Engineer: The target is a DUF547 domain-containing protein from Hymenobacter: MNNLFSSIKRWATFLTLVLICDLPVPVAAQQAPATDVITAKTTAFLHKYVNKEGKVNYAGIKRSPAQLNELQQAIAAFDVTKAEMADQYAFYLNAYNVLVIGEIVAHYPLQSVQDMPGFFNRTQLEVGREQLTLDQIENDKLRNIYADPRLHFALVCGTNSCPRLSRTAYVGKNLFVQLNDQAKFVLLDPAYVKVDEARQEVKLPEIFKWYEADFSTATKPGVMFVNQFRKDARVPTWYAVDYQPYNWGLNDQK

The starting design is a 65-residue minibinder: MSEEKEVQKYLVEYEKNHIKKFIEYIEKKLKSGKPVTKKELRKYLKFLRLLIKIYREELRELEAM

Co-folded model of the target and the binder:
């Protein structure tokens, strides 16, 4: 039976082998990610209906819904068990955003997602051969698996206080670069992070309050998380942190 | 220590926490009483290697600062 020192040496040897295994792996036949078709259709859809401000042309989609309907059917039928974890992550990010748009279009015109009772926590949506609510997609398929606070800037719930919706689908092979780019894009927006130098105050979106445990550690405040994406416009860490009133109005182009 | 170095230190700690949380997720799946297939476990290990690669890259950047 190995003693404690022998167990520690085995762990150290394992870590060394992992580092050495950074050598190039011989090129083997690579299969295209199972999500490629849905990803391409999602990018085409977002490019057509989402402007550079991240606003959605809900009226235009409602007038010509075939592209949305086709995409929703593909999302519903997709066998997630055929995808690698990074591709599953990207799939659920894209599915959340498309399904939000789909529900809004189905009830359009409306003033707010709050006009749809149970929109986040009761409405069952078909995604990956399951029936899930938007809250279950966000929590059970994303937050509870990946523990990645950047997803909060990628998921857009159809309101004016949500982050700007990306016009390009998330892709498993570039996912963390895309999540960083989206976080930079959102957190540098002065309408999303409001810095008042005269009052020495920063007003953050309410998601930083709702999901405080996602953005903070025992030793680092959530403003340090924000500052990694604001390298030329950092918020001084001694500023008072406050939160903006949430605007539930639709992120509609009109 | 520069503000840029402090932000990079936070990112390194954040990536370490990522790895920890994903390992905890795998452990919860194994304890749930539902079987985890070999294919699922392979996918977990592949993603864990990706997280470790990102952590090492962030750590190298910190050490170069």
């Amino acid at each position: 039976m190995n003693n404690l020192f022998s167990s520690i040496k085995r762990w150290a040897t394992f870590l060394t082998l992992v580092l050495i295994c950074d050598l190039p792996v011989p090129v083997a036949a690579q299969q295209a990610p199972a999500t490629d078709v849905i990803t391409a259709k999602t990018t085409a859809f977002l490019h057509k209906y989402v402007n550079k401000e991240g606003k959605v042309n809900y009226a235009g989609i409602k007038r010509s819904p075939a592209q949305l309907n086709e995409l929703q059917q593909a999302i519903a039928a997709f066998d997630v068990t055929k995808a690698e974890m990074a591709d599953q992550y990207a799939f659920y990010l894209n599915a959340y955003n498309v399904l939000v748009i789909g529900e809004i279009v189905a009830h359009y015109p409306l003033q707010s997602v709050q006009d749809m009772p149970g929109f986040f926590n009761r409405t069952q949506l078909e995604v990956g051969r399951e029936q899930l609510t938007l809250d279950q997609i966000e929590n059970d398929k994303l937050r509870n698996i990946y523990a990645d606070p950047r997803l909060h800037f990628a998921l857009v719930c159809g309101t004016n206080s949500c982050p700007r919706l990306s016009r390009t689908a998330y892709v498993g092979k570039n996912l963390f670069v895309q999540l960083n780019d989206q976080a930079k894009f959102v957190l540098l927006d002065p309408a999303y992070v409001k810095v008042d130098e005269a009052r020495q105050e920063v007003k953050l979106p309410e998601i930083f309050k709702w999901y405080e445990a996602d953005f903070s550690t025992a030793t680092k405040p959530g403003v340090m998380f924000v500052n990694q994406f604001r390298k030329d416009a950092r918020v001084p860490t001694w500023y008072a942190v406050d939160y903006q009133p949430y605007n539930w109005g639709l992120n509609d182009q009109k | 220590m520069s503000e840029e170095k402090e932000v990079q230190k936070y990112l390194v700690e954040y990536e370490k926490n990522h790895i920890k949380k994903f390992i905890e997720y795998i452990e919860k799946k194994l304890k749930s009483g539902k079987p985890v297939t070999k294919k699922e476990l392979r996918k977990y290990l592949k993603f864990l290697r990706l997280l470790i690669k990102i952590y090492r890259e962030e750590l190298r950047e910190l050490e170069a600062m």

How does it sit?

Analyst: All structures and binding outcomes here are computed, not measured. The binder uses two helices. On the first, Glu4 and Glu6 form salt bridges with target Arg234 and Lys220, Tyr10 lies against target Met224 and Phe225, and residues from Tyr14 to Tyr25 follow the target's Ile145 to Pro149 stretch. The second covers target Thr81 to Ala86 and Phe176.

Engineer: Round one is Y25A, on the first helix, where the tyrosine rests on target Ile145. Does it raise, lower or preserve binding?

Analyst: It lowers predicted binding. Alanine hardly reaches target Asn144 and Ile145. Binder Phe22 picks up contact with Ile145, but apparently cannot make up for the missing ring. The start remains the incumbent, our best design so far.

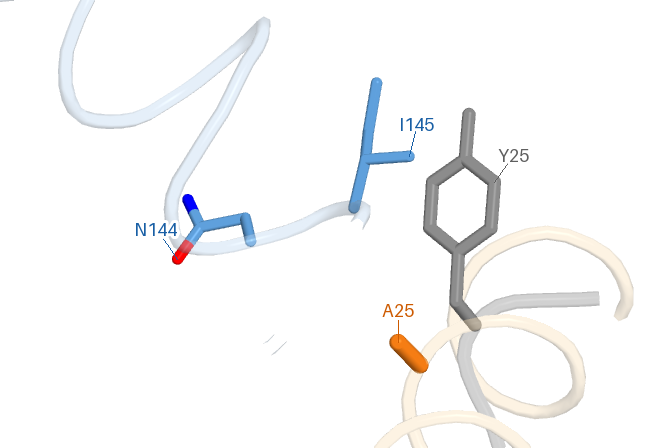
Y25A beside target Asn144 and Ile145, with the old side chain gray, the new one orange and target residues blue. In every panel, a dashed line is a polar contact in that particular model; only those that persist from model to model count as bonds in the text.

Engineer: Does Y25F, at that same Ile145 contact, affect binding?

Analyst: It doesn't appear to in the prediction, so the incumbent stays. Phenylalanine still covers target Ile145, suggesting that the ring matters and the hydroxyl is dispensable.

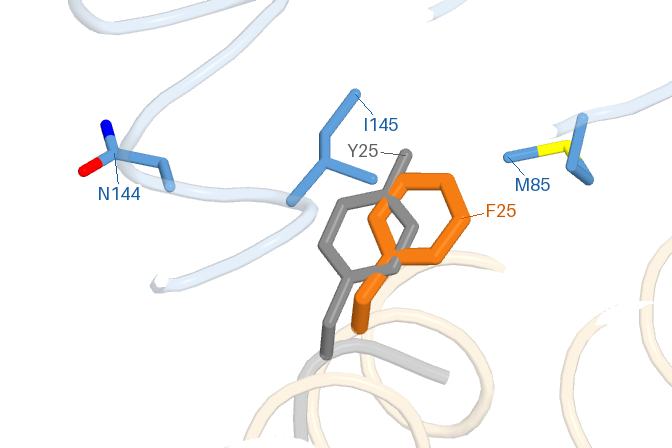
Y25F with target Met85, Asn144 and Ile145.

Engineer: On the second helix, Lys43 hydrogen-bonds to the backbone of target Thr81 and Ala83 and lies along Glu84 and Met85. How does K43L alter recognition?

Analyst: Predicted recognition worsens sharply, and no reliable pose emerges. Losing a flexible, positively charged side chain beside backbone carbonyls and an acidic residue may be the cause.

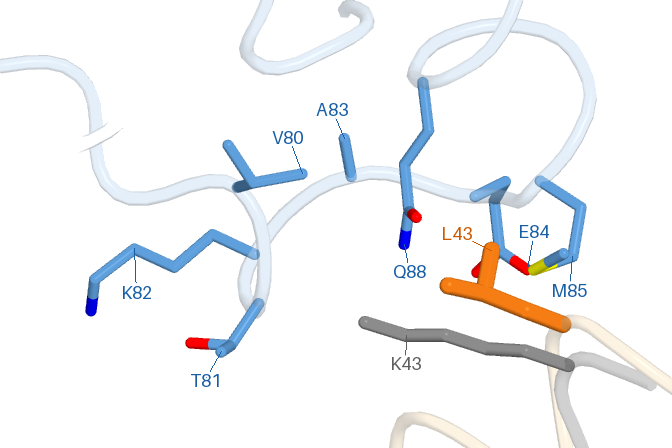
K43L laid onto the earlier pose, near target Thr81, Ala83, Glu84 and Met85.

Engineer: Phe47, on that helix too, sits among target Met85, Ala86, Tyr146 and Phe176. Is F47V worse at binding than the incumbent?

Analyst: Yes, it is predicted to be far worse, and the binder cannot be placed with confidence. Valine is hydrophobic but probably too short to span this patch.

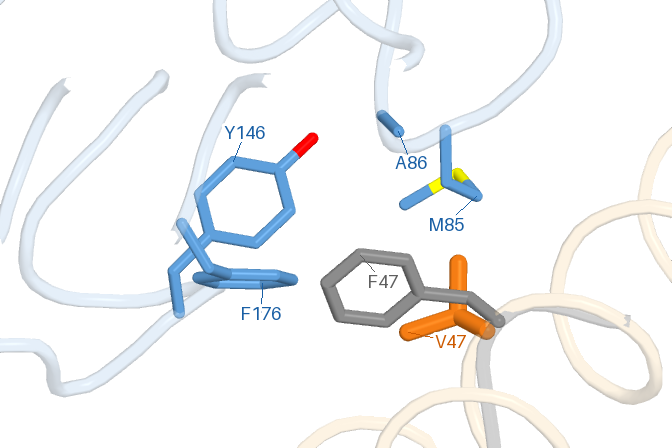
F47V laid onto the earlier pose, among target Met85, Ala86, Tyr146 and Phe176.

Engineer: Next come R42H and K46I together, on the second helix. Arg42 forms a salt bridge with target Glu84, which Lys46 only grazes. Are they likely to hurt the interaction?

Analyst: No, it is expected to stay about the same, and neither is kept. The pose shifts: His42 meets target Pro26, Ile46 brushes Val25 and Glu84, and binder Arg49 reaches target Leu23. Either these contacts offset the lost bridge, or it contributes little.

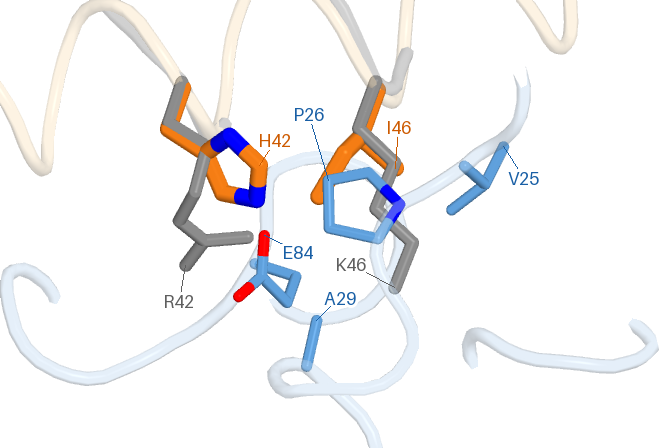
R42H and K46I near target Val25, Pro26 and Glu84, with the old binder laid onto the new pose.

Engineer: Phe22, on the first helix, touches target Met85. Does F22W raise, lower or preserve binding?

Analyst: It lowers computed binding, so phenylalanine stays. Tryptophan keeps target Met85 and adds Ile145 and Tyr146, while binder Val7 loses target Arg234. The contacts don't clearly explain the decline.

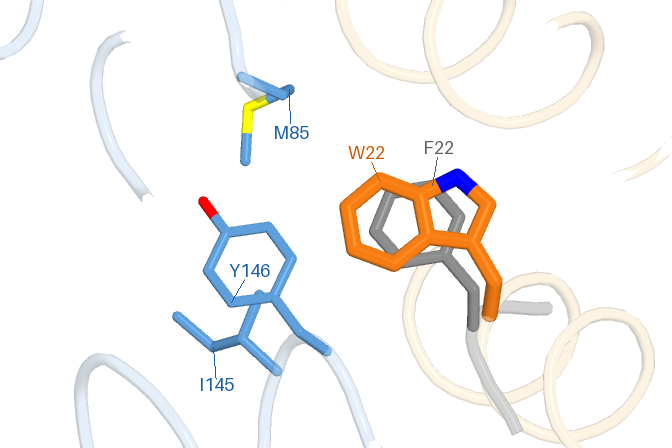
F22W with target Met85, Ile145 and Tyr146.

Engineer: Leu11, on the first helix, scarcely reaches target Gln228. Tell me whether L11K affects binding.

Analyst: It seems to: predicted binding improves. Lysine settles against Gln228, although binder His18 loses its hydrogen bond to the target's Tyr146 backbone. A long side chain with a polar tip plausibly suits the glutamine better than leucine does. This variant becomes the incumbent.

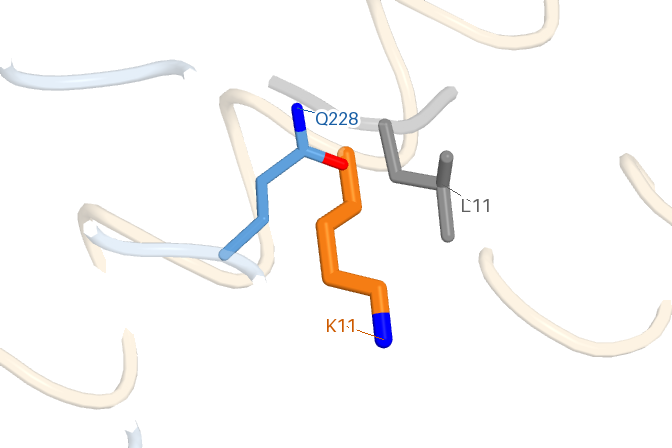
L11K beside target Gln228.

Engineer: With Lys11 in place, binder Tyr25 still rests on target Ile145. How does Y25F alter recognition now?

Analyst: Modelled recognition is essentially unchanged. The ring again holds the Ile145 contact without its hydroxyl, and the incumbent keeps tyrosine.

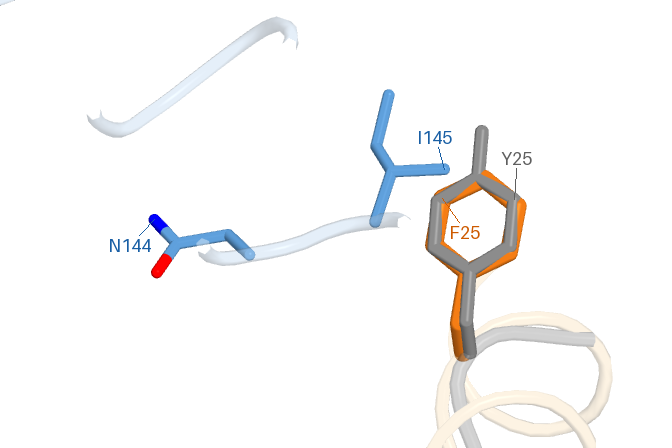
Y25F beside target Asn144 and Ile145.

Engineer: Binder Lys43 still bonds to the backbone of target Thr81 and Ala83 and touches Glu84. Is K43L worse than this incumbent?

Analyst: Yes, predicted binding is worse. Leucine touches Glu84, but its side chain cannot donate hydrogen bonds. Binder Lys46 gains a salt bridge with Glu84, which apparently does not substitute for lysine at position 43.

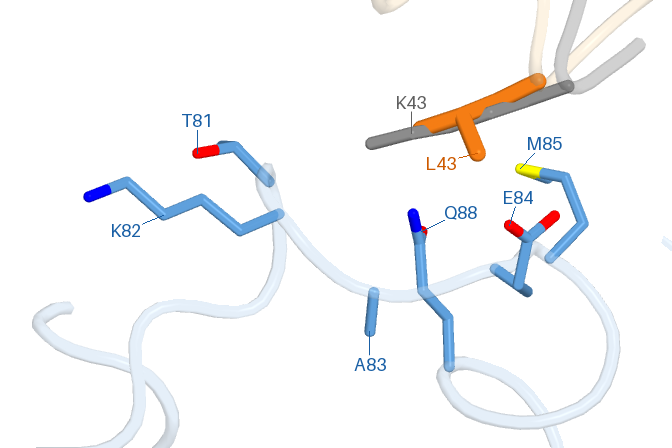
K43L with target Thr81, Ala83, Glu84 and Met85.

Engineer: Is F47N likely to hurt, replacing the binder's ring among target Met85, Ala86, Tyr146 and Phe176?

Analyst: Yes, it is predicted to hurt badly, leaving no dependable pose. With both valine and polar asparagine faring so poorly, this patch probably needs a large hydrophobic side chain. Phe47 stays.

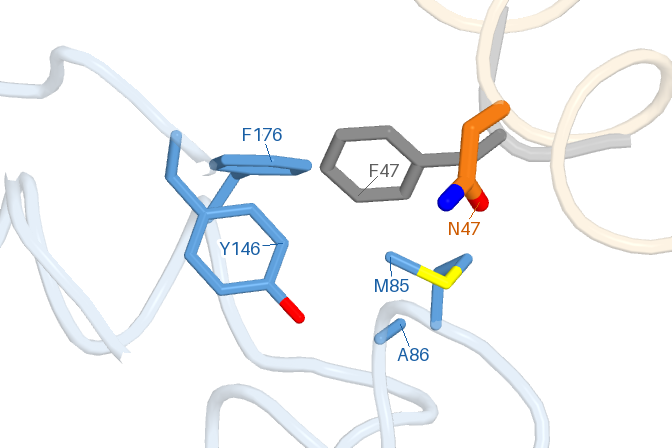
F47N laid onto the earlier pose, among target Met85, Ala86, Tyr146 and Phe176.

Engineer: This round pairs N17R and H18A on the first helix. Asn17 has no steady partner, while His18 now bonds to the backbone of target Ala147 and touches Asp148. Does the pair raise, lower or preserve binding?

Analyst: It raises predicted binding, and both replacements join Lys11 in the incumbent. In a shifted pose, Arg17 hydrogen-bonds to the backbone of target Ala213 and Ser216, Ala18 only skims Tyr146 and Ala147, and binder Lys21 gains target Asn144. Arginine's reach and multiple donors suit backbone carbonyls, and alanine may allow the shift, but neither can be credited alone.

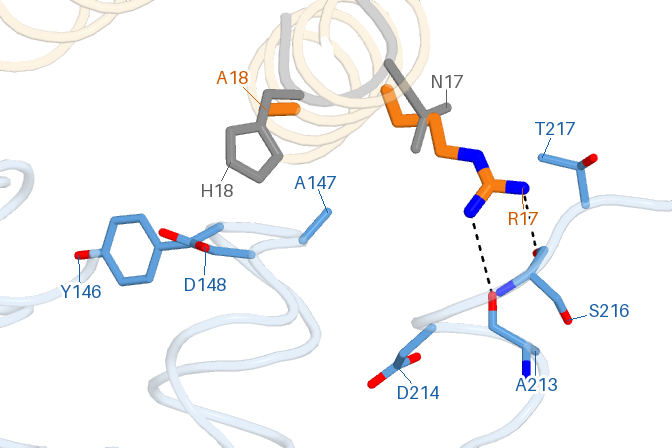
N17R and H18A with target Tyr146, Ala147, Asp148, Ala213 and Ser216.

Engineer: Nearby, binder Tyr14 now touches target Pro149 and bonds to the backbone of Asp214, Phe215 and Ser216. Does Y14L affect binding?

Analyst: It seems to: computed binding improves, and Y14L is carried forward. Leucine gives up those bonds and fits against target Pro149 and Thr217. Binder Glu13 gains contact with Thr217 and a hydrogen bond to target Thr219, and binder Val7 meets target Arg234. The smaller side chain may let the helix sit better against this loop.

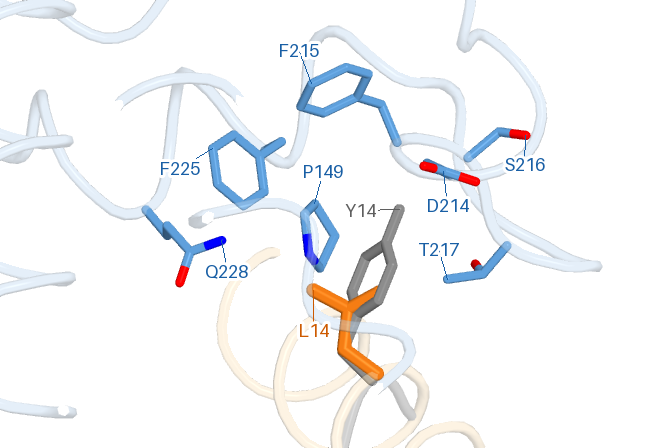
Y14L with target Pro149 and Asp214 through Thr217.

Engineer: On this incumbent, how does Y25F alter recognition at the tyrosine's contact with target Ile145?

Analyst: Predicted recognition is about the same, so tyrosine stays. Phenylalanine touches target Met85 as well as Ile145, with no evident benefit.

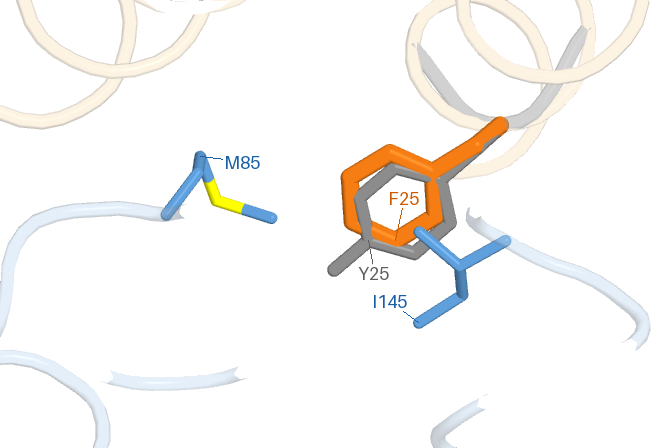
Y25F near target Met85 and Ile145, with the old binder laid onto the new pose.

Engineer: Tyr10, on the first helix, bonds to the backbone of target Phe215 and nestles among Thr217, Lys220, Met224 and Phe225. Is Y10L worse than the incumbent?

Analyst: Yes, far worse in the prediction, with no trustworthy pose. Leucine lacks both the ring and the hydroxyl, and either loss could be responsible.

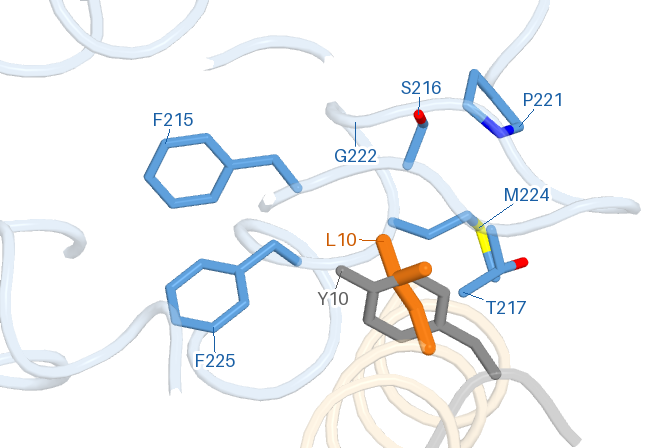
Y10L laid onto the earlier pose, near target Phe215, Thr217, Met224 and Phe225.

Engineer: Tyr44, on the second helix, leans on target Met85. Is Y44I likely to hurt the interaction?

Analyst: No, it is expected to stay about the same, and the incumbent stands. Isoleucine only brushes Met85. Binder Arg42 loses its salt bridge and Lys43 its backbone hydrogen bonds, so those bonds alone probably don't explain the preference for lysine at 43.

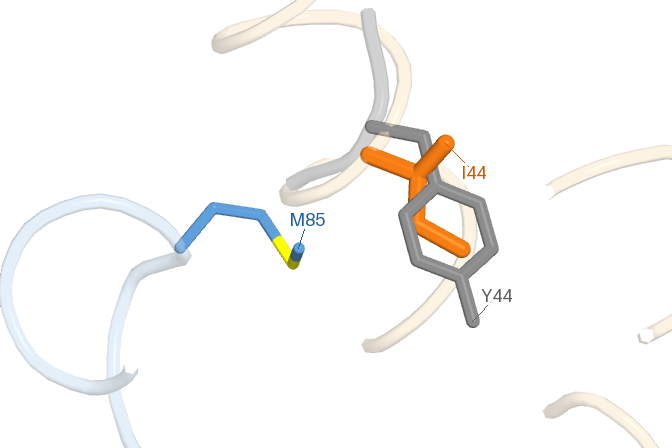
Y44I beside target Met85.

Engineer: Which design is best overall?

Analyst: The one carrying L11K, Y14L, N17R and H18A, predicted to bind far better than the start, with a confidently modelled interface: MSEEKEVQKYKVELEKRAIKKFIEYIEKKLKSGKPVTKKELRKYLKFLRLLIKIYREELRELEAM

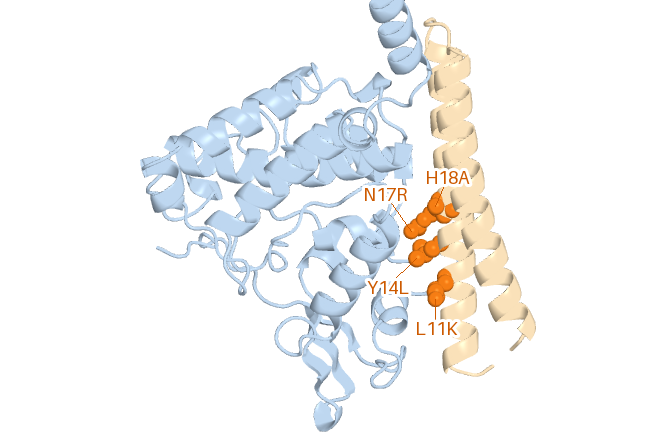
The final complex, with the target pale blue, the binder pale orange and side chains that differ from the start as orange spheres.

Engineer: What does this target want from a binder?

Analyst: The predictions favor two aromatic anchors: Tyr10 against target Phe215, Met224 and Phe225, and Phe47 against target Met85, Ala86, Tyr146 and Phe176. They also favor lysine at binder position 43 near target Glu84, and tyrosine or phenylalanine at 25 over target Ile145. Along the first helix, they prefer Lys11 beside target Gln228, Leu14 against target Pro149 and Thr217, and Arg17, paired with Ala18, reaching the target backbone around Ala213 to Ser216.

Binder positions 42, 44 and 46 tolerate the replacements tried. The ones to avoid, by these predictions, are smaller nonaromatic residues at either anchor, leucine at 43, alanine at 25 and tryptophan at 22, even though that larger ring touches more of the target.